Engineer: The site on this bacterial N-acetyltransferase mixes oily side chains with acidic ones, so a binder has to cover nonpolar surface without stranding charges away from water.

The target is: MPLNSPAPSPFLVRPAAAADIDAIFHVRTSVRENALTGDELAALGITPASIHAAITAAPCAWVAERDGKVVGFAMADLPEDCLFAVFVLPEHEGQGVGRQLIQAGEAALFRHHPVIWLETDAASRAAAVYRHLGWTPAGDAGDGDVRLQKLRP

The starting minibinder, 91 residues long, is: SREAVRYLKLFLDVLKNQGFSKEEAKELKEEFKEFIREKYEKNGLEPVEFDENLSIETVPDIAPEYIFLTFRPGRGPYNKRILELIKEKRQ

Backbone model:
């Protein structure tokens, strides 16, 4: 462990607002794995307008902010009881940002549902993170995916 | 139910919003169904039953659901295939 290294700046997780949409796109297009460009997102129907519609229709999104900059986001499908997106900028990984984003999504989902779910690649590192946070197997989701669930504490 | 069926609906909605003709969309629909069938066969899964009447004319406009499907972990192969098919058809 290096001596005299400065501690990382604190971060805050908060609900996403319309002003965060450009930063959400920046995070989404900056990840190393399964990256999509802005043009590819647009071709799939994902635009600032479609994100705006989603976050204004429901309180379904959160951002992580450090030093005035959005460094990660999460989104949940509230009607489907599903946490479906957690993205963190690569230089901010491994510092608890994803964990706090997951926990914000959990809190929102649990307000209305005693059991919540997600699906993820069974071989992914994310599956281990979710299990550490108390998510447990709930069956085979097909296509190499696993379904995880969590009960309201 | 089946995630693959939801992705076919997403694909048709993308084709509709991209302005593909009825005949182009019919051809692309069959190519995407074949991708799904091959993927299920490789993984030893039971074949998917598709709604053969679903088309760019009948698929609902569900913009927020694009976000939910395309952002889910493990969906890269579906996203990639859709983008490939659109690019190939426009050439």
């Amino acid at each position: 462990m290096p001596l005299n290294s400065p501690a990382p700046s604190p971060f805050l997780v908060r609900p996403a607002a319309a002003a965060d949409i450009d930063a959400i796109f920046h995070v989404r297009t900056s990840v190393r794995e399964n990256a999509l460009t802005g043009d590819e997102l647009a071709a799939l129907g994902i635009t600032p307008a479609s994100i705006h519609a989603a976050i204004t229709a429901a309180p379904c999104a959160w951002v992580a902010e450090r030093d005035g900059k959005v460094v990660g986001f999460a989104m949940a499908d509230l009607p489907e009881d599903c946490l479906f997106a957690v993205f963190v900028l690569p230089e901010h990984e491994g510092q608890g940002v994803g964990r706090q984003l997951i926990q914000a999504g959990e809190a929102a989902l649990f307000r209305h549902h005693p059991v919540i779910w997600l699906e993820t690649d069974a071989a992914s590192r994310a599956a281990a993170v979710y299990r550490h946070l108390g998510w447990t197997p709930a069956g085979d989701a097909g296509d190499g995916d696993v379904r995880l669930q969590k009960l309201r504490p | 139910s089946r995630e693959a069926v939801r992705y076919l609906k997403l694909f048709l909605d993308v084709l509709k919003n991209q302005g593909f003709s009825k005949e182009e969309a019919k051809e692309l629909k069959e190519e995407f169904k074949e991708f799904i069938r091959e993927k299920y066969e490789k993984n030893g899964l039971e074949p998917v039953e598709f709604d053969e009447n679903l088309s760019i004319e009948t698929v609902p406009d569900i913009a927020p659901e694009y976000i939910f499907l395309t952002f889910r972990p493990g969906r890269g192969p579906y996203n990639k295939r859709i983008l490939e098919l659109i690019k190939e058809k426009r050439q």

Analyst: All structures and binding effects here are computed, and would need experiments to confirm them. Each variant is compared with the parent, meaning the best design so far.

Engineer: The binder's Phe71 sits among the target's Arg28, Ile46, Ile51, Phe73, Met75, Phe84, Ala85 and Phe87, while its Tyr78 grazes the target's Asp143. Does F71I with Y78D improve binding?

Analyst: No, predicted binding is worse. The binder shifts, Ile71 keeps only the target's Arg28, and Asp78 has no lasting contact. Isoleucine probably underfills this largely hydrophobic pocket, though either substitution could contribute.

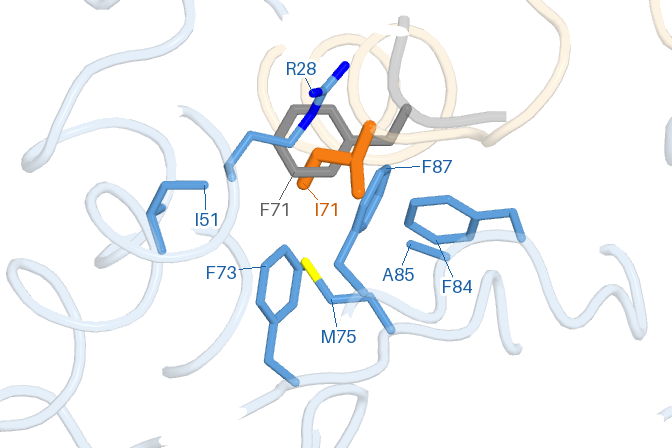
F71I, with the old side chain gray, the new one orange, and target residues including Arg28, Phe73 and Phe84 blue. Here and below, any dashes link polar atoms that lie close in one sampled model; the discussion ignores those that don't recur across predictions.

Engineer: Thr70, in the binder's third helix, rests on the target's Leu44. Does binding survive T70Q with Y78R intact?

Analyst: No, it is predicted to weaken. Gln70 hydrogen-bonds to the target's Leu44 backbone and meets Ile46, while Arg78 finds no steady partner. The pose shifts, and the binder's Ile67 leaves the target's Met75 and Phe84. That lost burial may outweigh the new bond.

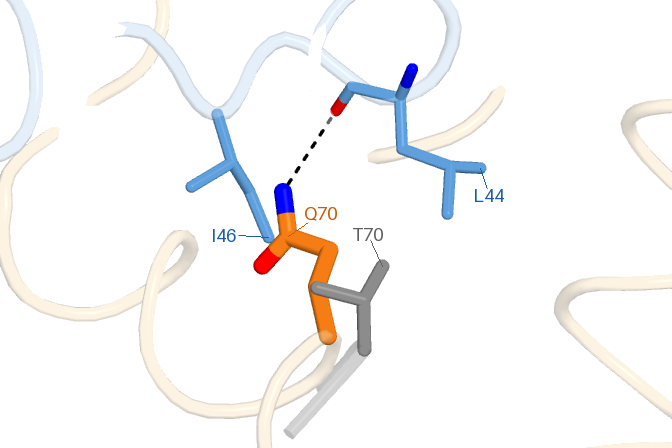
T70Q beside the target's Leu44 and Ile46.

Engineer: In the same helix, Phe68 lies against the target's Asp77 and Phe84. Would F68P hurt the binder's grip?

Analyst: No, the modelled grip improves, and this variant becomes the parent. Pro68 touches the same residues, and the binder's Lys39 stops resting on the target's Asp143, so contacts don't explain the gain. Proline's restricted backbone may favor the bound shape.

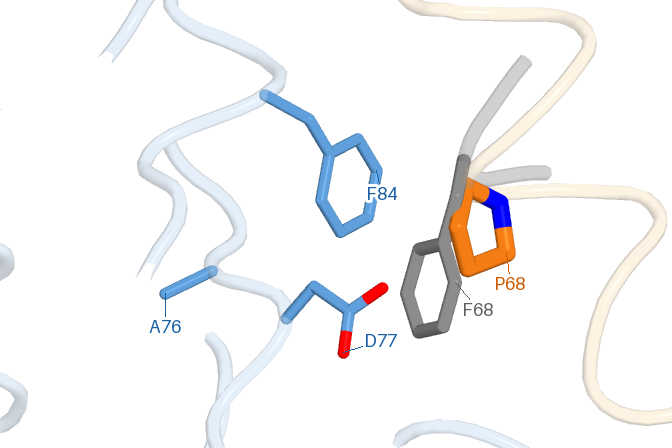
F68P beside the target's Asp77 and Phe84.

Engineer: In this parent, Thr70 leans on the target's Ile46. If we swap in T70W, does the binder hold on any differently?

Analyst: Yes, its predicted hold is far weaker. Trp70 reaches the target's Gly45, Ile46 and Ser50, but the binder's Tyr66 loses Gly45, and its Ile67 loses the target's Ile46 and Ile51. The bulky indole seems to displace its neighbors.

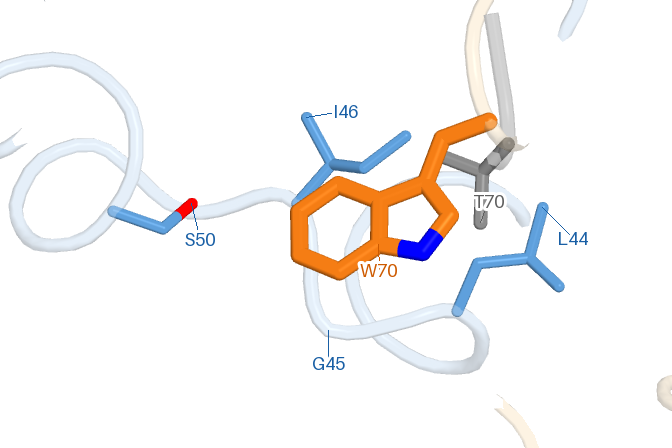
T70W near the target's Gly45, Ile46 and Ser50.

Engineer: The binder's Asn43, in helix two, brushes the target's Gly142 and Asp143. Arg75, in helix four, forms a salt bridge with the target's Glu119. What consequence does N43Q with R75Y have?

Analyst: Computed binding becomes weaker. Gln43 only skims the target's Ala141 and Gly142, and Tyr75 trades the bridge for a faint touch on the target's Asn34. Neither appears to gain a useful partner, but their effects can't be separated.

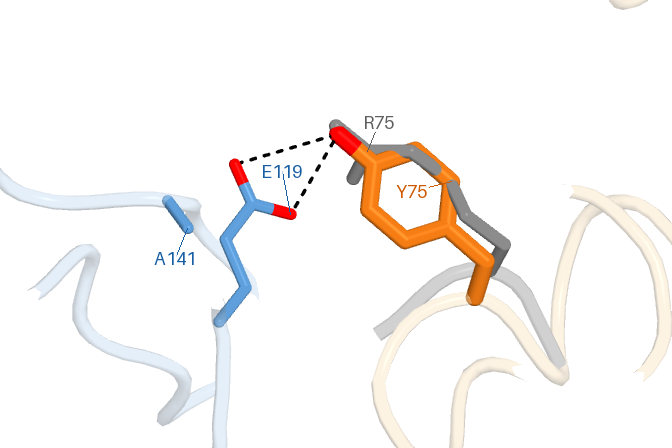
R75Y near the target's Glu119 and Ala141.

Engineer: Next to Phe71 in its pocket, the binder's loop residue Arg72 lies on the target's Phe84 and Trp117 and pairs with Glu119. Would F71Y with R72E bind less well than the parent?

Analyst: Yes, far less well in the prediction. The binder moves, leaving Tyr71 just grazing the target's Phe84, which Glu72 touches and hydrogen-bonds backbone to backbone. A hydroxyl is costly to bury and a carboxylate could repel Glu119, so either may be responsible.

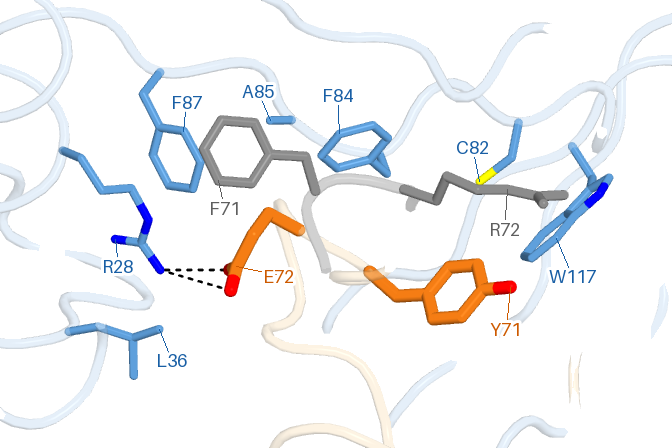
F71Y and R72E, with the old binder laid onto the new pose, near the target's Arg28, Phe84 and Trp117.

Engineer: Back to Thr70, against the target's Ile46. Does T70V make the binder bind better?

Analyst: Yes, predicted binding goes up, and T70V is carried forward. Val70 contacts both Leu44 and Ile46 of the target. Valine keeps threonine's compact, branched shape but replaces the hydroxyl with a methyl, which probably suits these oily neighbors.

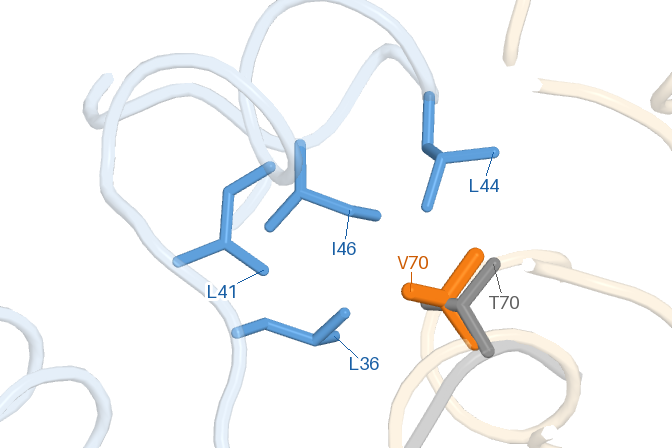
T70V among the target's Leu36, Leu41, Leu44 and Ile46.

Engineer: Lys39, in the binder's second helix, now forms a salt bridge with the target's Asp143. Does binding survive K39F?

Analyst: Yes, it is modelled as about the same, and the parent stays. Phe39 rests against Asp143 instead, suggesting that this charge pair adds little or is replaceable.

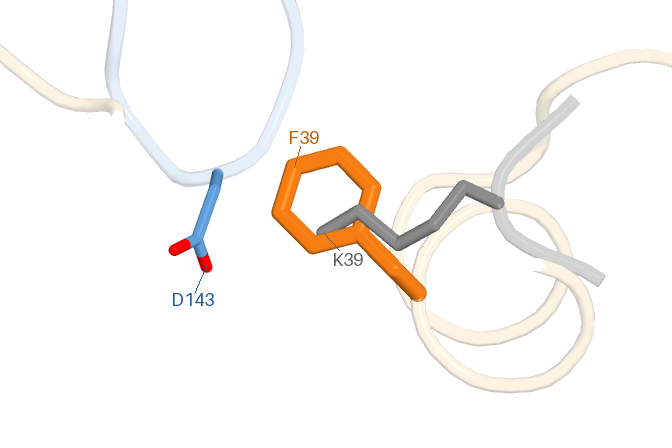
K39F beside the target's Asp143.

Engineer: Arg6, in the binder's first helix, lightly touches the target's Asp77 and Glu80. Would R6M hurt the grip?

Analyst: No, binding is expected to hold steady. Met6 makes no lasting contact, so arginine's glancing ones probably matter little. The parent keeps Arg6.

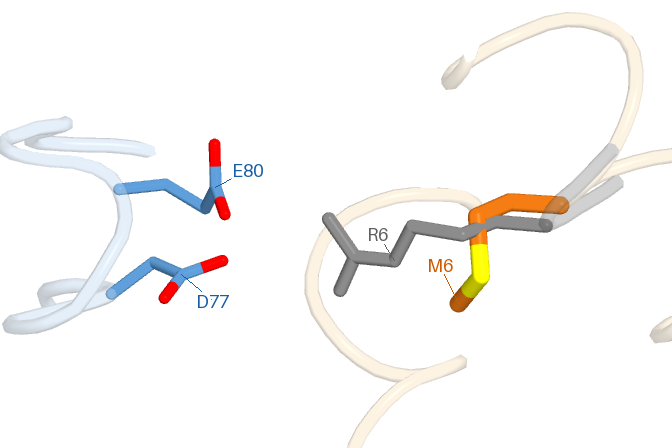
R6M near the target's Asp77 and Glu80.

Engineer: The binder's Val70 sits against the target's Leu44 and Ile46. With V70M, does it hold on differently?

Analyst: Yes, the computed hold is much weaker. Met70 touches both residues, but the binder's Ile67 loses Ile46, as it does with tryptophan. Being nonpolar seems insufficient here: the side chain probably must also be short.

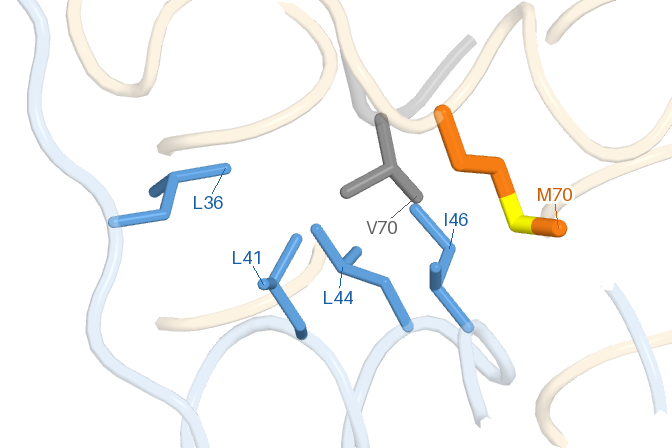
V70M among the target's Leu36, Leu41, Leu44 and Ile46.

Engineer: The binder's Asp13, in helix one, has no steady target contact, while Arg75 pairs with the target's Glu119. What does D13F with R75S do to binding?

Analyst: It becomes stronger in the prediction, and both substitutions join the parent. Phe13 brushes the target's Gly45, Ser75 hydrogen-bonds to the target's Asn34, and the binder's Pro73 settles on the target's Thr120. The Arg75 bridge is apparently dispensable, though neither substitution can be credited alone.

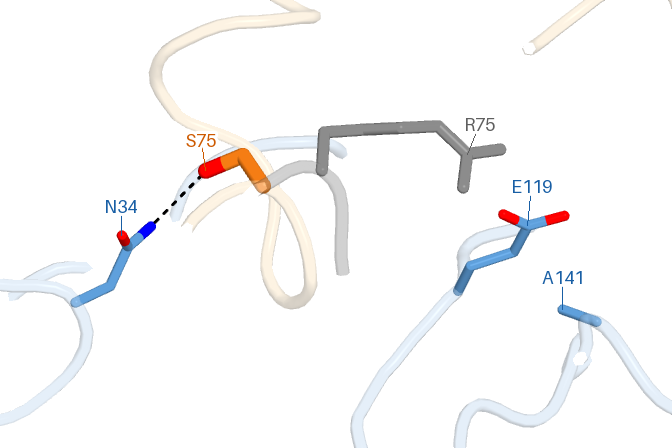
R75S near the target's Asn34, Glu119 and Ala141.

Engineer: Leu45, in a binder loop, makes no consistent contact with the target. Would L45M bind less well than the parent?

Analyst: No, it is predicted to bind about as well. Met45 doesn't engage the target either, which likely explains the tolerance. The parent is unchanged.

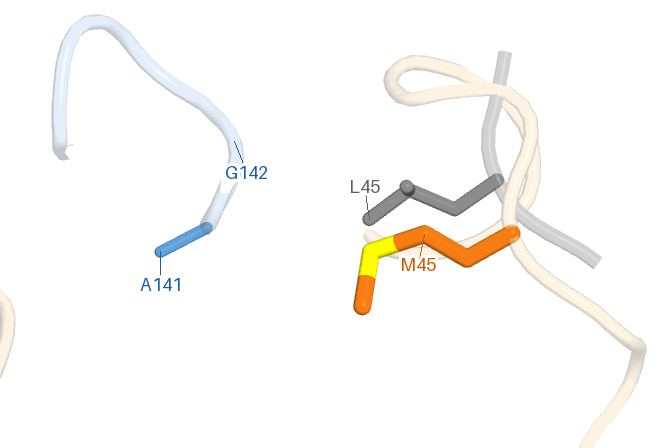
L45M with the target's Ala141 and Gly142.

Engineer: The binder's Phe71 still fills its pocket, and Pro73, in the following loop, touches the target's Thr120. Does F71W with P73R improve binding?

Analyst: No, modelled binding is worse. Trp71 adds the target's Ile24 and Leu41 but loses Ala85 and Phe87, while Arg73 forms salt bridges with the target's Asp121 and Asp145. The binder's Ile67 also leaves the target's Met75. The larger ring may fit poorly, or removing proline may loosen the loop.

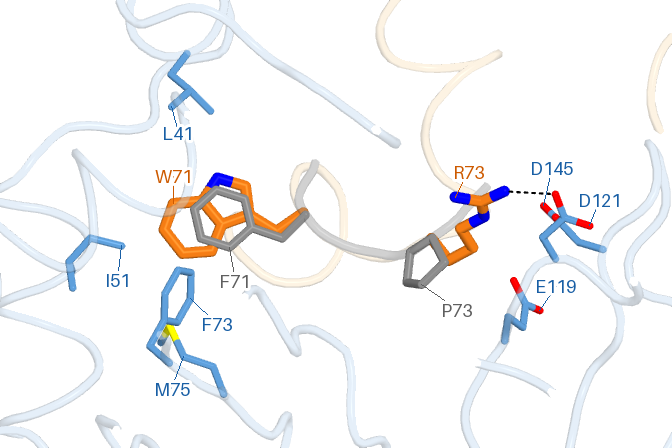
F71W and P73R near target residues including Leu41, Met75, Asp121 and Asp145.

Engineer: Ala63, in the binder's third helix, skims the target's Gly45 and Ser50. Does binding survive A63L intact?

Analyst: No, it weakens in the prediction. Leu63 finds no steady partner, and contacts rearrange elsewhere: the binder's Asn43, for example, loses the target's Gly142 and Asp143. Local contacts don't explain the result.

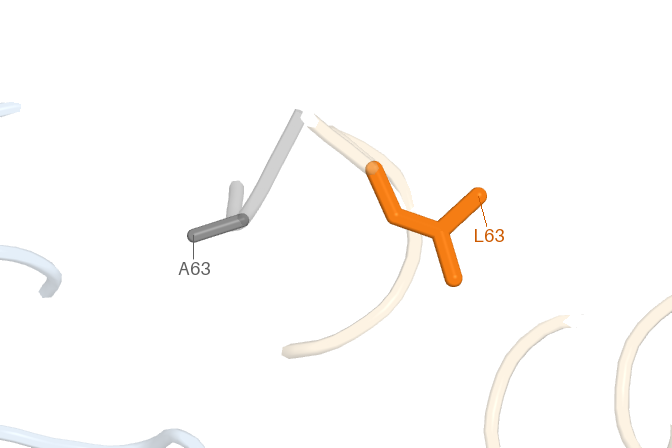
A63L, with the old binder laid onto the new pose and no target residue close enough to draw.

Engineer: Leu83, in the binder's fourth helix, covers the target's Glu40 and Leu44. Would L83A hurt the grip?

Analyst: Yes, it is expected to weaken binding. Ala83 loses both contacts, and the binder's Ser75 loses its bond to the target's Asn34. A methyl is probably too short to cover this target helix.

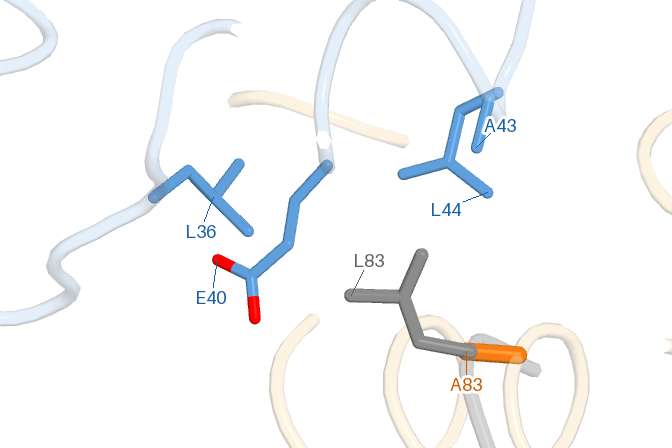
L83A near the target's Glu40, Ala43 and Leu44.

Engineer: Leu10, in the binder's first helix, only just reaches the target's Leu44. Does L10F change the hold?

Analyst: Not really; predicted binding is as before, so the parent stays. Phe10 sits more fully on Leu44, but other binder residues already surround it, perhaps leaving little to gain.

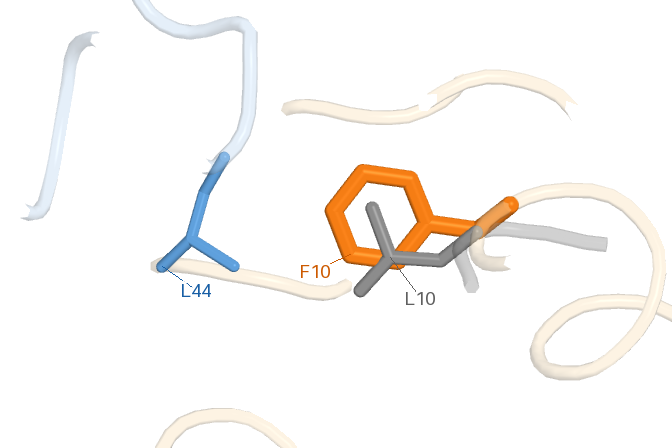
L10F beside the target's Leu44.

Engineer: Which design is best overall?

Analyst: The variant carrying D13F, F68P, T70V and R75S. It is predicted to bind far better than the start, with a confidently modelled interface.

Its sequence is: SREAVRYLKLFLFVLKNQGFSKEEAKELKEEFKEFIREKYEKNGLEPVEFDENLSIETVPDIAPEYIPLVFRPGSGPYNKRILELIKEKRQ

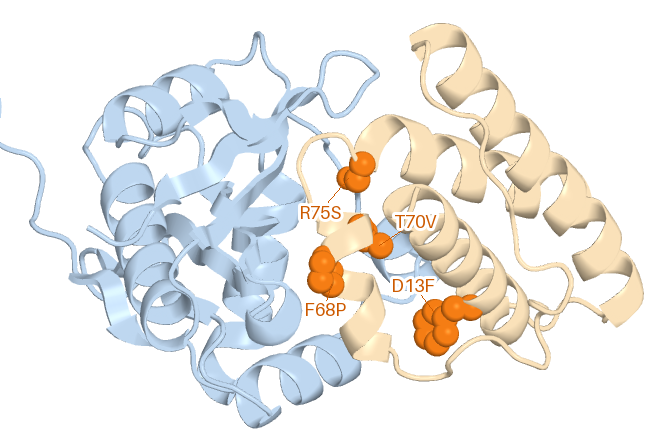
The final complex, with the target pale blue, the binder pale orange, and side chains that differ from the start as orange spheres.

Engineer: So what does this target want from a binder?

Analyst: The predictions favor a closely fitted nonpolar center. The binder's Phe71 fills the pocket lined by the target's Phe73, Met75, Phe84 and Phe87, with the binder's Ile67 alongside. Position 68 does better with proline than phenylalanine, and position 70 with compact valine. The binder's Val14, Asn79, Ile82 and Leu83 surround the target's Leu44, and position 83 appears to need leucine's reach.

Around that center, the favored design pairs Arg72 with the target's Glu119 and Ser75 with the target's Asn34, although serine's benefit is seen only together with Phe13. Binder positions 6, 10, 39 and 45 tolerate the substitutions tried.

The predictions argue against long or bulky side chains at 70, leucine at 63 and alanine at 83. Every variant replacing Phe71 also fares worse, though each carries a second substitution. New hydrogen bonds and salt bridges are no guarantee of better predicted binding when the nonpolar center is disturbed.